# Reading a minibinder interface on a dual OB-containing domain

The target is a dual OB-containing domain-containing protein from Gammaproteobacteria, possibly a single domain of it. Its site spans strands, loops and a helical stretch, mixing hydrophobic, polar and charged side chains. A 70-residue minibinder faces it with helices 2 and 3.

Target sequence: MPSVQIVILAKSVKHGEHCVAGKCISTRRWYRPVSNLAGAELNHNQVMYRNIHGTYSVRPLQKIQMSFLQHAPLIHQPDNYLIDGIMWQQKYKINLDELD

Starting binder: GEMTKEEFERILEKFKELADKDADLYEIAEMYDILRFYAKEYVKDPKLLKEFQKSLDKFEAFLLEKFLSQ

Co-folded model of the target and the binder:
Amino acid sequence: MPSVQIVILAKSVKHGEHCVAGKCISTRRWYRPVSNLAGAELNHNQVMYRNIHGTYSVRPLQKIQMSFLQHAPLIHQPDNYLIDGIMWQQKYKINLDELD
Amino acid sequence: GEMTKEEFERILEKFKELADKDADLYEIAEMYDILRFYAKEYVKDPKLLKEFQKSLDKFEAFLLEKFLSQ
């Protein structure tokens, strides 16, 4: 599937399991990344993104580029998408020089 | 130039004003994330950095509410 730009709107961690969800900036659709077709949550390494500064775990309100293998809906979780193992990316539209 | 607490708070108040005027929330979220990164990289006083991070956390909650209410 083509990559999407998602703003992270929910993130929680419980017993090493990471729940992440956000909205695509262009379609406004919800995306909930899952580690298998049964809707399993993510481990620490699966919620990492890379930018020009390094590799970090996602935070709320970050715009993150993600890609997925497929839509993986469950009756109670219609927005599940199966991750493809490709590390997420972050690129700022606004450069740091505009803050000086 | 090193940013003062007053300047930092003024920037966040501007972002809040823009969010209340129907500006593009996705661009405000990016500016917020850049500001959080700036504070972490350039603010050397750990007490001042902690104050900036508290202000950033309050703004985060405000902006998340804006996203979830639309």

All structures and outcomes here are model predictions, not experimental measurements. Each variant makes paired substitutions in the binder and is compared with the working design, the best so far. Neither substitution is tested alone, so explanations are inferences.

## Around binder Asp33 and Ile34

The first variant is Asp33Pro/Arg36Tyr. Asp33 hydrogen-bonds to target Gln62, Gln90 and Tyr92, while Arg36 lies against the like-charged target Arg59. The pair seems highly unfavorable to predicted binding, and no reliable complex emerges. Proline cannot replace those hydrogen bonds and probably distorts the helix.

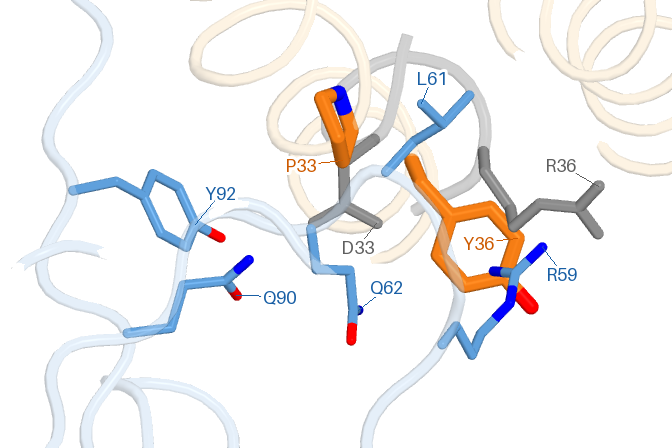
Asp33Pro/Arg36Tyr near target Arg59, Gln62, Gln90 and Tyr92, with old side chains gray, new ones orange and target residues blue. Throughout, dashed lines are the polar contacts of just the one model drawn; a bond that most other predictions lack is treated as absent in the text.

Ile34Phe/Arg36Trp enlarges Ile34, which sits among target Tyr92, Ile94, Leu96 and Leu99, and again replaces Arg36 beside target Arg59. The predicted outcome is a loss of affinity. Both rings keep their predecessors' partners, but target Arg59 trades its salt bridge with binder Glu60 for one with Asp33. The added bulk may shift the fit.

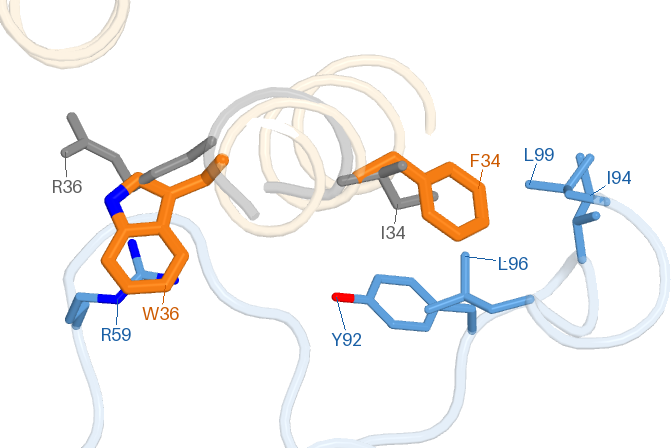
Ile34Phe/Arg36Trp with target Arg59, Tyr92, Ile94, Leu96 and Leu99.

Ile34Glu/Phe67Leu puts a charge in that hydrophobic patch and shrinks Phe67, which rests on target Val7, Leu9 and Leu61. In the model, this leaves the interaction about as strong as before. Glu34 keeps only target Tyr92 and Leu67 only target Leu9. The contacts do not explain why so much lost packing is tolerated.

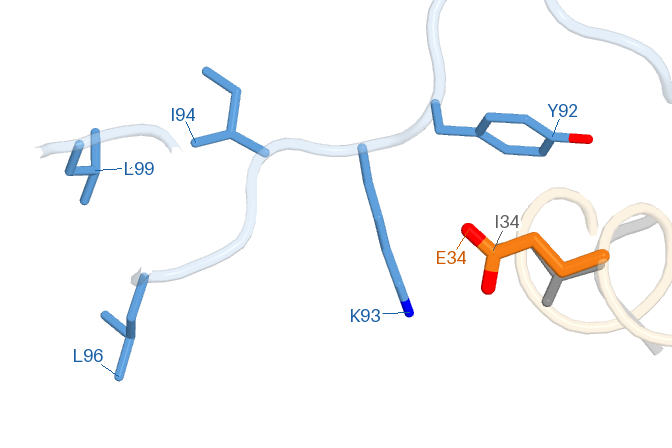
Ile34Glu with target Tyr92, Ile94, Leu96 and Leu99.

Asp33Lys/Glu60Lys reverses the charges of Asp33, the partner of target Gln62, Gln90 and Tyr92, and of Glu60, which pairs with target Arg59. Predicted binding comes out far weaker, with no convincing placement of the binder. Lysine cannot accept hydrogen bonds as aspartate does, and both new charges probably repel target Arg59.

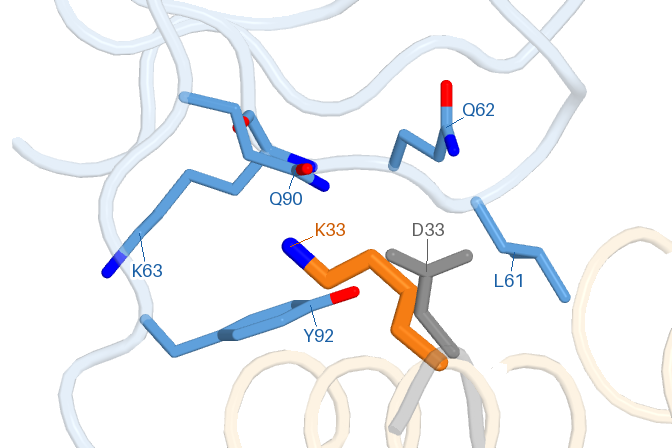
Asp33Lys laid onto the earlier design's pose, beside target Gln62, Lys63, Gln90 and Tyr92.

## Helix 2 near target His53 and Gln90

In Phe37Gln/Glu41Arg, the outgoing Phe37 leans on target His53, and Glu41 has no steady partner. Modelling suggests better binding. Gln37 hydrogen-bonds to target Gln90, while Arg41 packs against target His53 and hydrogen-bonds to it. Polar side chains seem to suit this edge, although packing on target Ile94 thins. This variant becomes the working design.

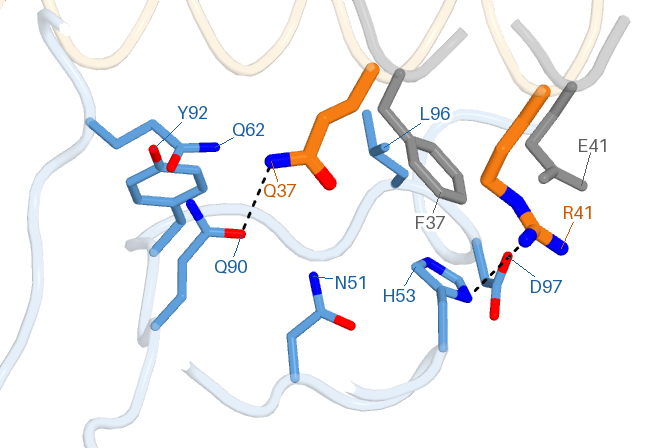
Phe37Gln/Glu41Arg with target Asn51, His53, Gln90 and Tyr92.

Ile34Glu/Arg41Glu changes Ile34, now resting only on target Tyr92, and Arg41, the partner of target His53. These substitutions appear strongly unfavorable to predicted binding. Glu34 merely grazes target Lys93, and Glu41 scarcely reaches target His53. Since Glu34 was tolerated in another pairing, losing Arg41 is a plausible cause, though the background differs too.

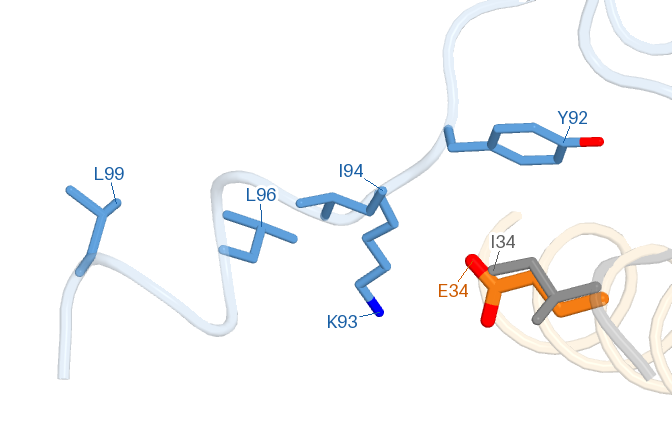
Ile34Glu beside target Tyr92, Lys93, Ile94 and Leu96.

Glu30Phe/Gln37Tyr places rings at two polar positions. Glu30 forms a salt bridge with target Lys63 and hydrogen-bonds to the target Lys93 backbone, while Gln37 bonds to target Gln90. The prediction is a large loss of affinity, with no dependable pose. Phenylalanine can make neither of Glu30's polar interactions, which may be the main cost.

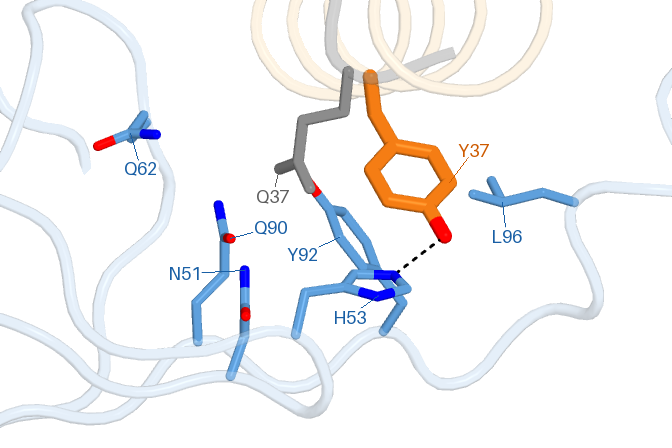
Gln37Tyr with target His53, Gln62, Gln90 and Tyr92.

Gln37Glu/Leu63Phe alters the partner of target Gln90 and enlarges Leu63, which touches target Leu61. This greatly weakens the modelled interaction. Glu37 leaves target Gln90 for a salt bridge with target Arg59. Phe63 stays on target Leu61, but binder Phe67 loses it, perhaps through crowding. A new salt bridge need not repay what it displaces.

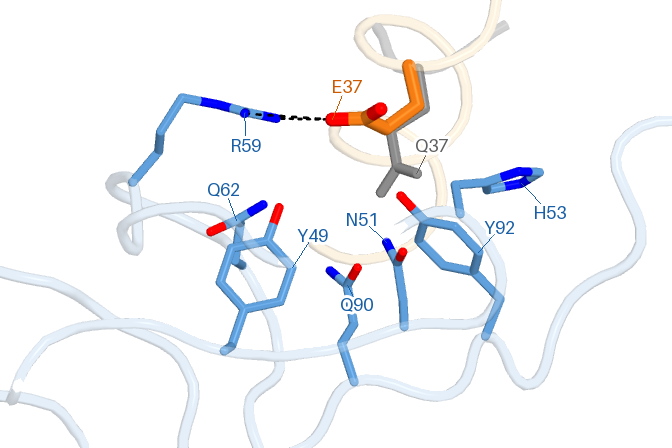
Gln37Glu with target His53, Arg59, Gln90 and Tyr92.

Ile28Thr/Gln37Glu repeats that substitution opposite target Gln90 and changes Ile28, which has no lasting target contact. Computed binding comes out much weaker. Thr28 also stays clear, Glu37 only brushes target His53, and binder Glu60 loses its salt bridge. Both Glu37 variants give up the Gln90 bond, suggesting that the amide matters, though Thr28 could also unsettle the binder's fold.

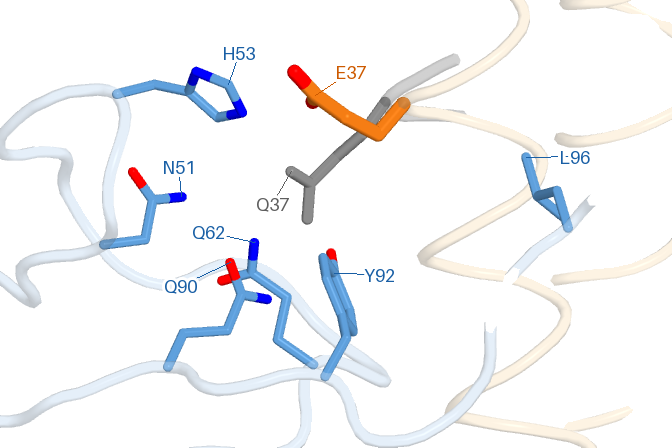
Gln37Glu beside target Asn51, His53, Gln62 and Gln90.

## The flanks of helices 2 and 3

Glu27Tyr/Tyr38Ala replaces Glu27, salt-bridged to target Lys93, and Tyr38, which lies on target Leu96. The calculation points to far poorer binding. Tyr27 settles on target Ile94, while Ala38 makes no steady contact. The new packing apparently cannot offset losing both a charge pair and a long side chain.

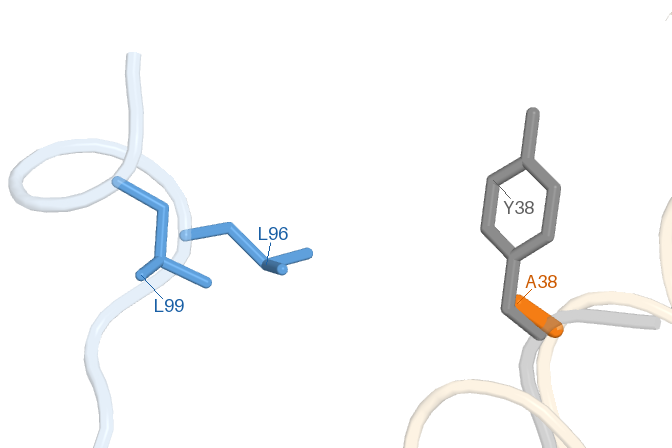
Tyr38Ala with target Leu96 and Leu99.

Gln37Met/Leu64Ile changes the hydrogen-bond partner of target Gln90 along with Leu64, which covers target Leu9, Pro60 and Leu61. The pair looks unfavorable to predicted binding. Met37 packs against target Tyr92 and Leu96, and Ile64 retains only target Leu61. Methionine forfeits the hydrogen bond, and isoleucine's branching near the backbone may fit less well.

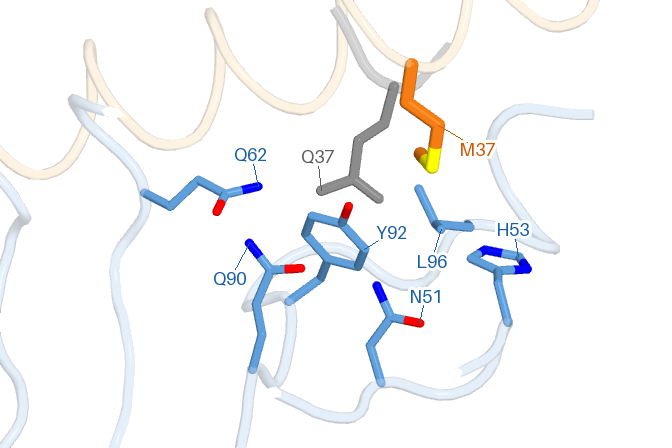
Gln37Met with target Gln90, Tyr92 and Leu96.

Arg41Asn/Leu64Phe shortens the residue bonded to target His53 and enlarges the one over target Leu9, Pro60 and Leu61. The expected result is a steep loss of affinity. Asn41 touches target His53 without a hydrogen bond, and Phe64 loses target Pro60. Both the reach of arginine and the shape of leucine may matter.

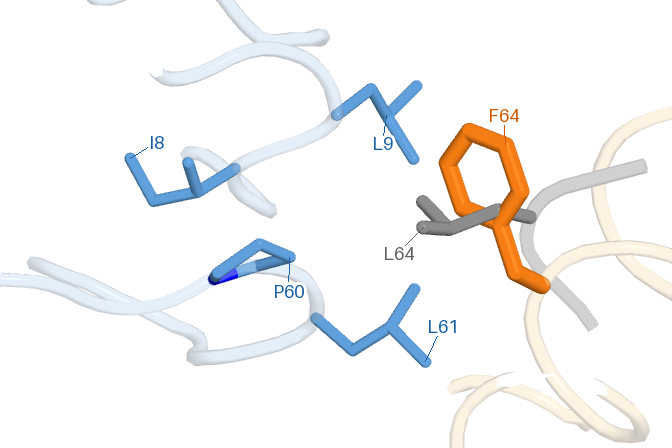
Leu64Phe with target Leu9, Pro60 and Leu61.

Tyr32Glu/Gln37Arg replaces Tyr32, which rests on target Leu61, and Gln37, opposite target Gln90. The modelled interaction weakens sharply. Yet Arg37 hydrogen-bonds to target Tyr49, Gln90 and Tyr92, and binder Arg41 gains a salt bridge with target Asp100 while losing its packing on His53. Glu32 hardly meets target Leu61, so exchanging hydrophobic cover for a charge may outweigh those gains.

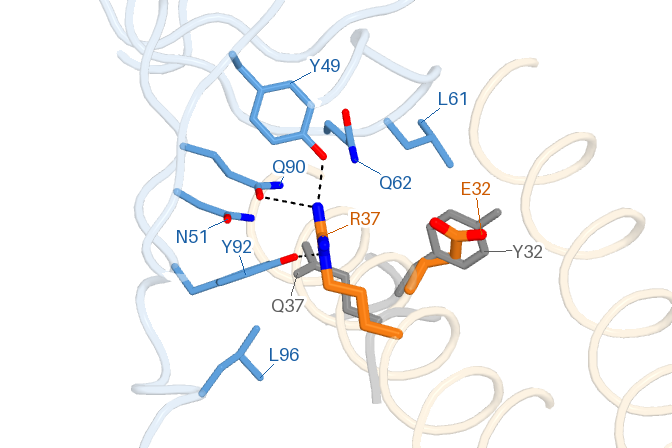
Tyr32Glu/Gln37Arg with target Tyr49, Leu61, Gln90 and Tyr92.

Tyr38Arg/Leu68Ala changes Tyr38, against target Leu96, and Leu68, against target Trp30. Predicted binding comes out stronger. Arg38 lies along target Leu99 and forms a salt bridge with target Asp100, and binder Met31 regains target Ile94. Ala68 has no steady contact. Arginine's long stem and charged tip likely suit a hydrophobic patch bordered by an acid. This variant is now the working design.

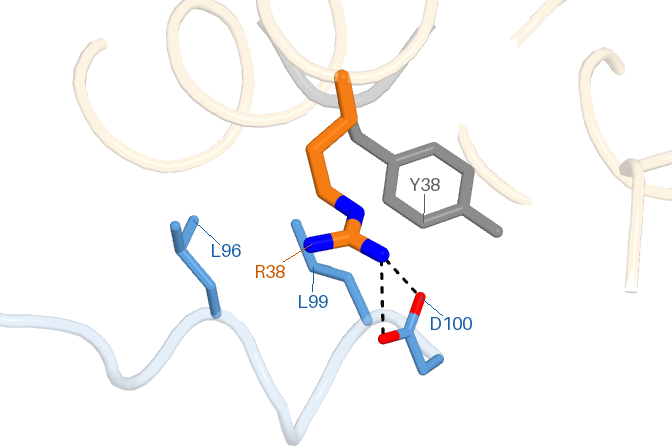
Tyr38Arg with target Leu96, Leu99 and Asp100.

Gln37Phe/Arg41Lys replaces Gln37, now hydrogen-bonded to target Gln90 and Tyr92, and Arg41, bonded to target His53. Modelling suggests poorer binding. Phe37 packs against target His53 and Leu96, while Lys41 barely reaches target His53. Both positions lose their hydrogen bonds, and positive charge alone seems insufficient at position 41.

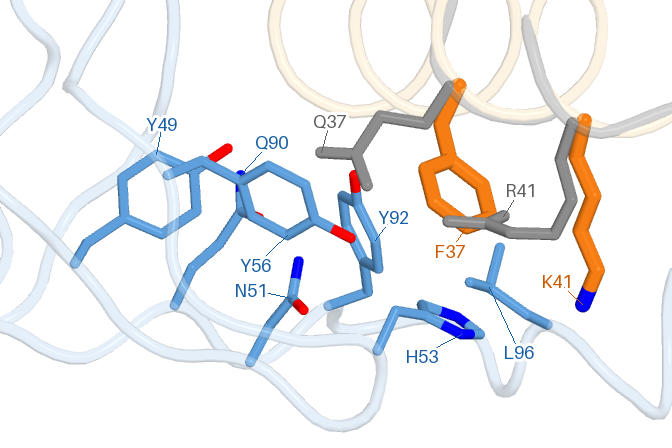
Gln37Phe/Arg41Lys with target His53, Gln90, Tyr92 and Leu96.

## Around target Leu61

Arg36Gln/Leu63Arg removes the like charge next to target Arg59 and replaces Leu63, which contacts target Leu61. The combination appears very unfavorable to predicted binding, and the complex is no longer confidently placed. Any relief of repulsion is probably outweighed by putting a charge against a hydrophobic side chain.

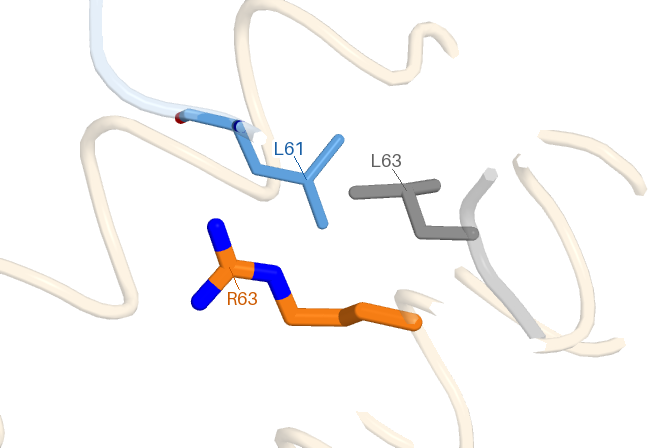
Leu63Arg beside target Leu61.

Glu60Ile/Leu63Phe changes two neighbors of target Leu61, with Glu60 also touching target Pro60 and pairing with target Arg59. The predicted outcome is a large loss of affinity, without a trustworthy pose. Isoleucine cannot form the salt bridge, and phenylalanine may crowd the surface, as suspected in the other Phe63 variant.

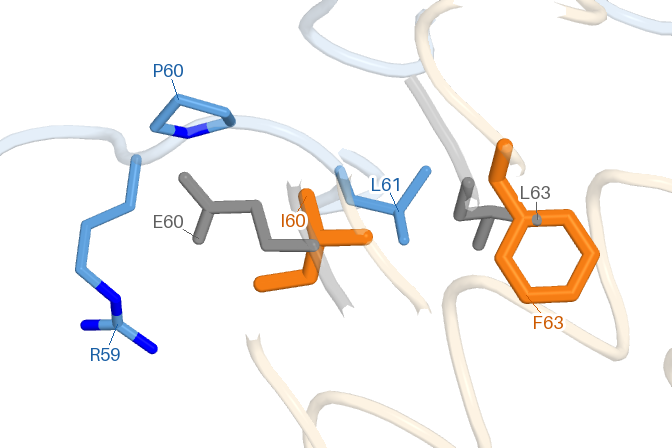
Glu60Ile/Leu63Phe with target Arg59, Pro60 and Leu61.

Ala29Leu/Ile34Ser enlarges Ala29, against target Leu61, and shrinks Ile34, among target Tyr92, Ile94, Leu96 and Leu99. This severely weakens the computed interaction and leaves the binding mode uncertain. Serine offers little packing, but position 34 has tolerated lost contacts before, so crowding by Leu29 is a reasonable suspect.

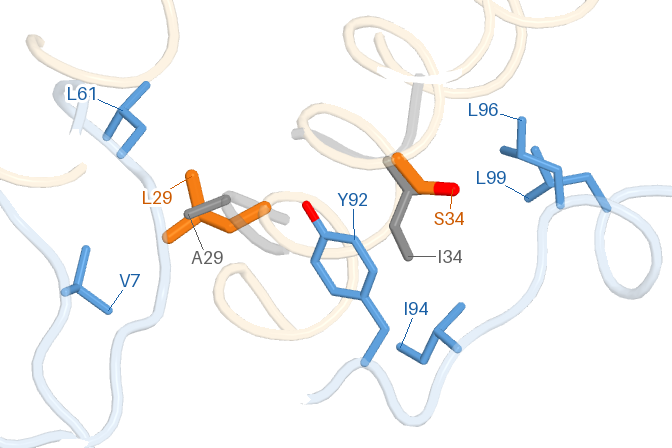
Ala29Leu/Ile34Ser with target Leu61, Tyr92, Ile94, Leu96 and Leu99.

Tyr26Gln/Ala29Phe replaces Tyr26, which lies across target Val7, Ile25 and Arg28, and Ala29, beside target Leu61. Predicted binding comes out far weaker, and no credible complex forms. Glutamine lacks the ring's broad surface, and phenylalanine probably overfills the space that alanine occupies.

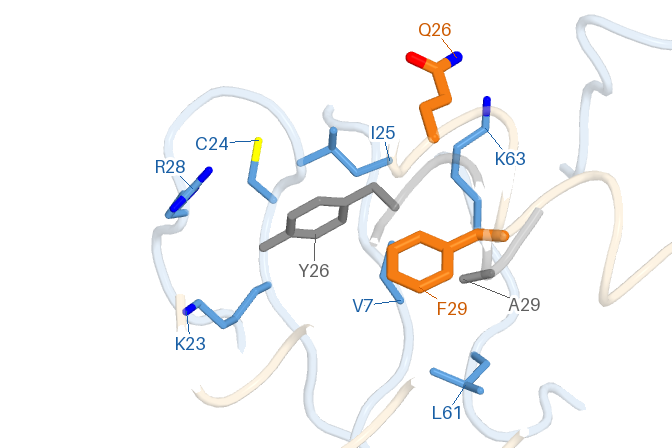
Tyr26Gln/Ala29Phe with target Val7, Ile25, Arg28 and Leu61.

## What the target wants from a binder

The best design carries Phe37Gln/Tyr38Arg/Glu41Arg/Leu68Ala. It has a confidently modelled interface and is predicted to bind far better than the starting design.

Final binder: GEMTKEEFERILEKFKELADKDADLYEIAEMYDILRQRAKRYVKDPKLLKEFQKSLDKFEAFLLEKFASQ

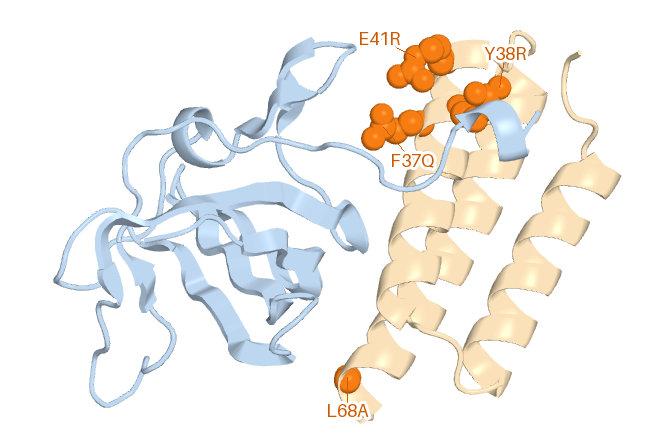
The whole final complex, with the target pale blue, the binder pale orange and side chains that differ from the start as orange spheres.

The predictions favor closely fitted hydrophobic cover around target Leu61 and Leu9, supplied by binder Ala29, Tyr32, Leu63 and Leu64, with Tyr26 alongside. They favor keeping the binder's acids: Glu27 for target Lys93, Glu30 for target Lys63, Glu60 for target Arg59, and Asp33 for target Gln62, Gln90 and Tyr92. Further along helix 2, they favor glutamine at 37 for target Gln90 and Tyr92, arginine at 38 for target Leu99 and Asp100, and arginine at 41 for target His53.

Binder Ile34 and Phe67 add packing but tolerate one joint replacement, and the Leu68 contact seems dispensable. Because every substitution comes paired, these preferences remain tentative. The predictions argue against proline within helix 2, reversing the central acidic charges, adding bulk or charge against target Leu61, and trading the hydrogen bonds at positions 37 and 41 for packing alone.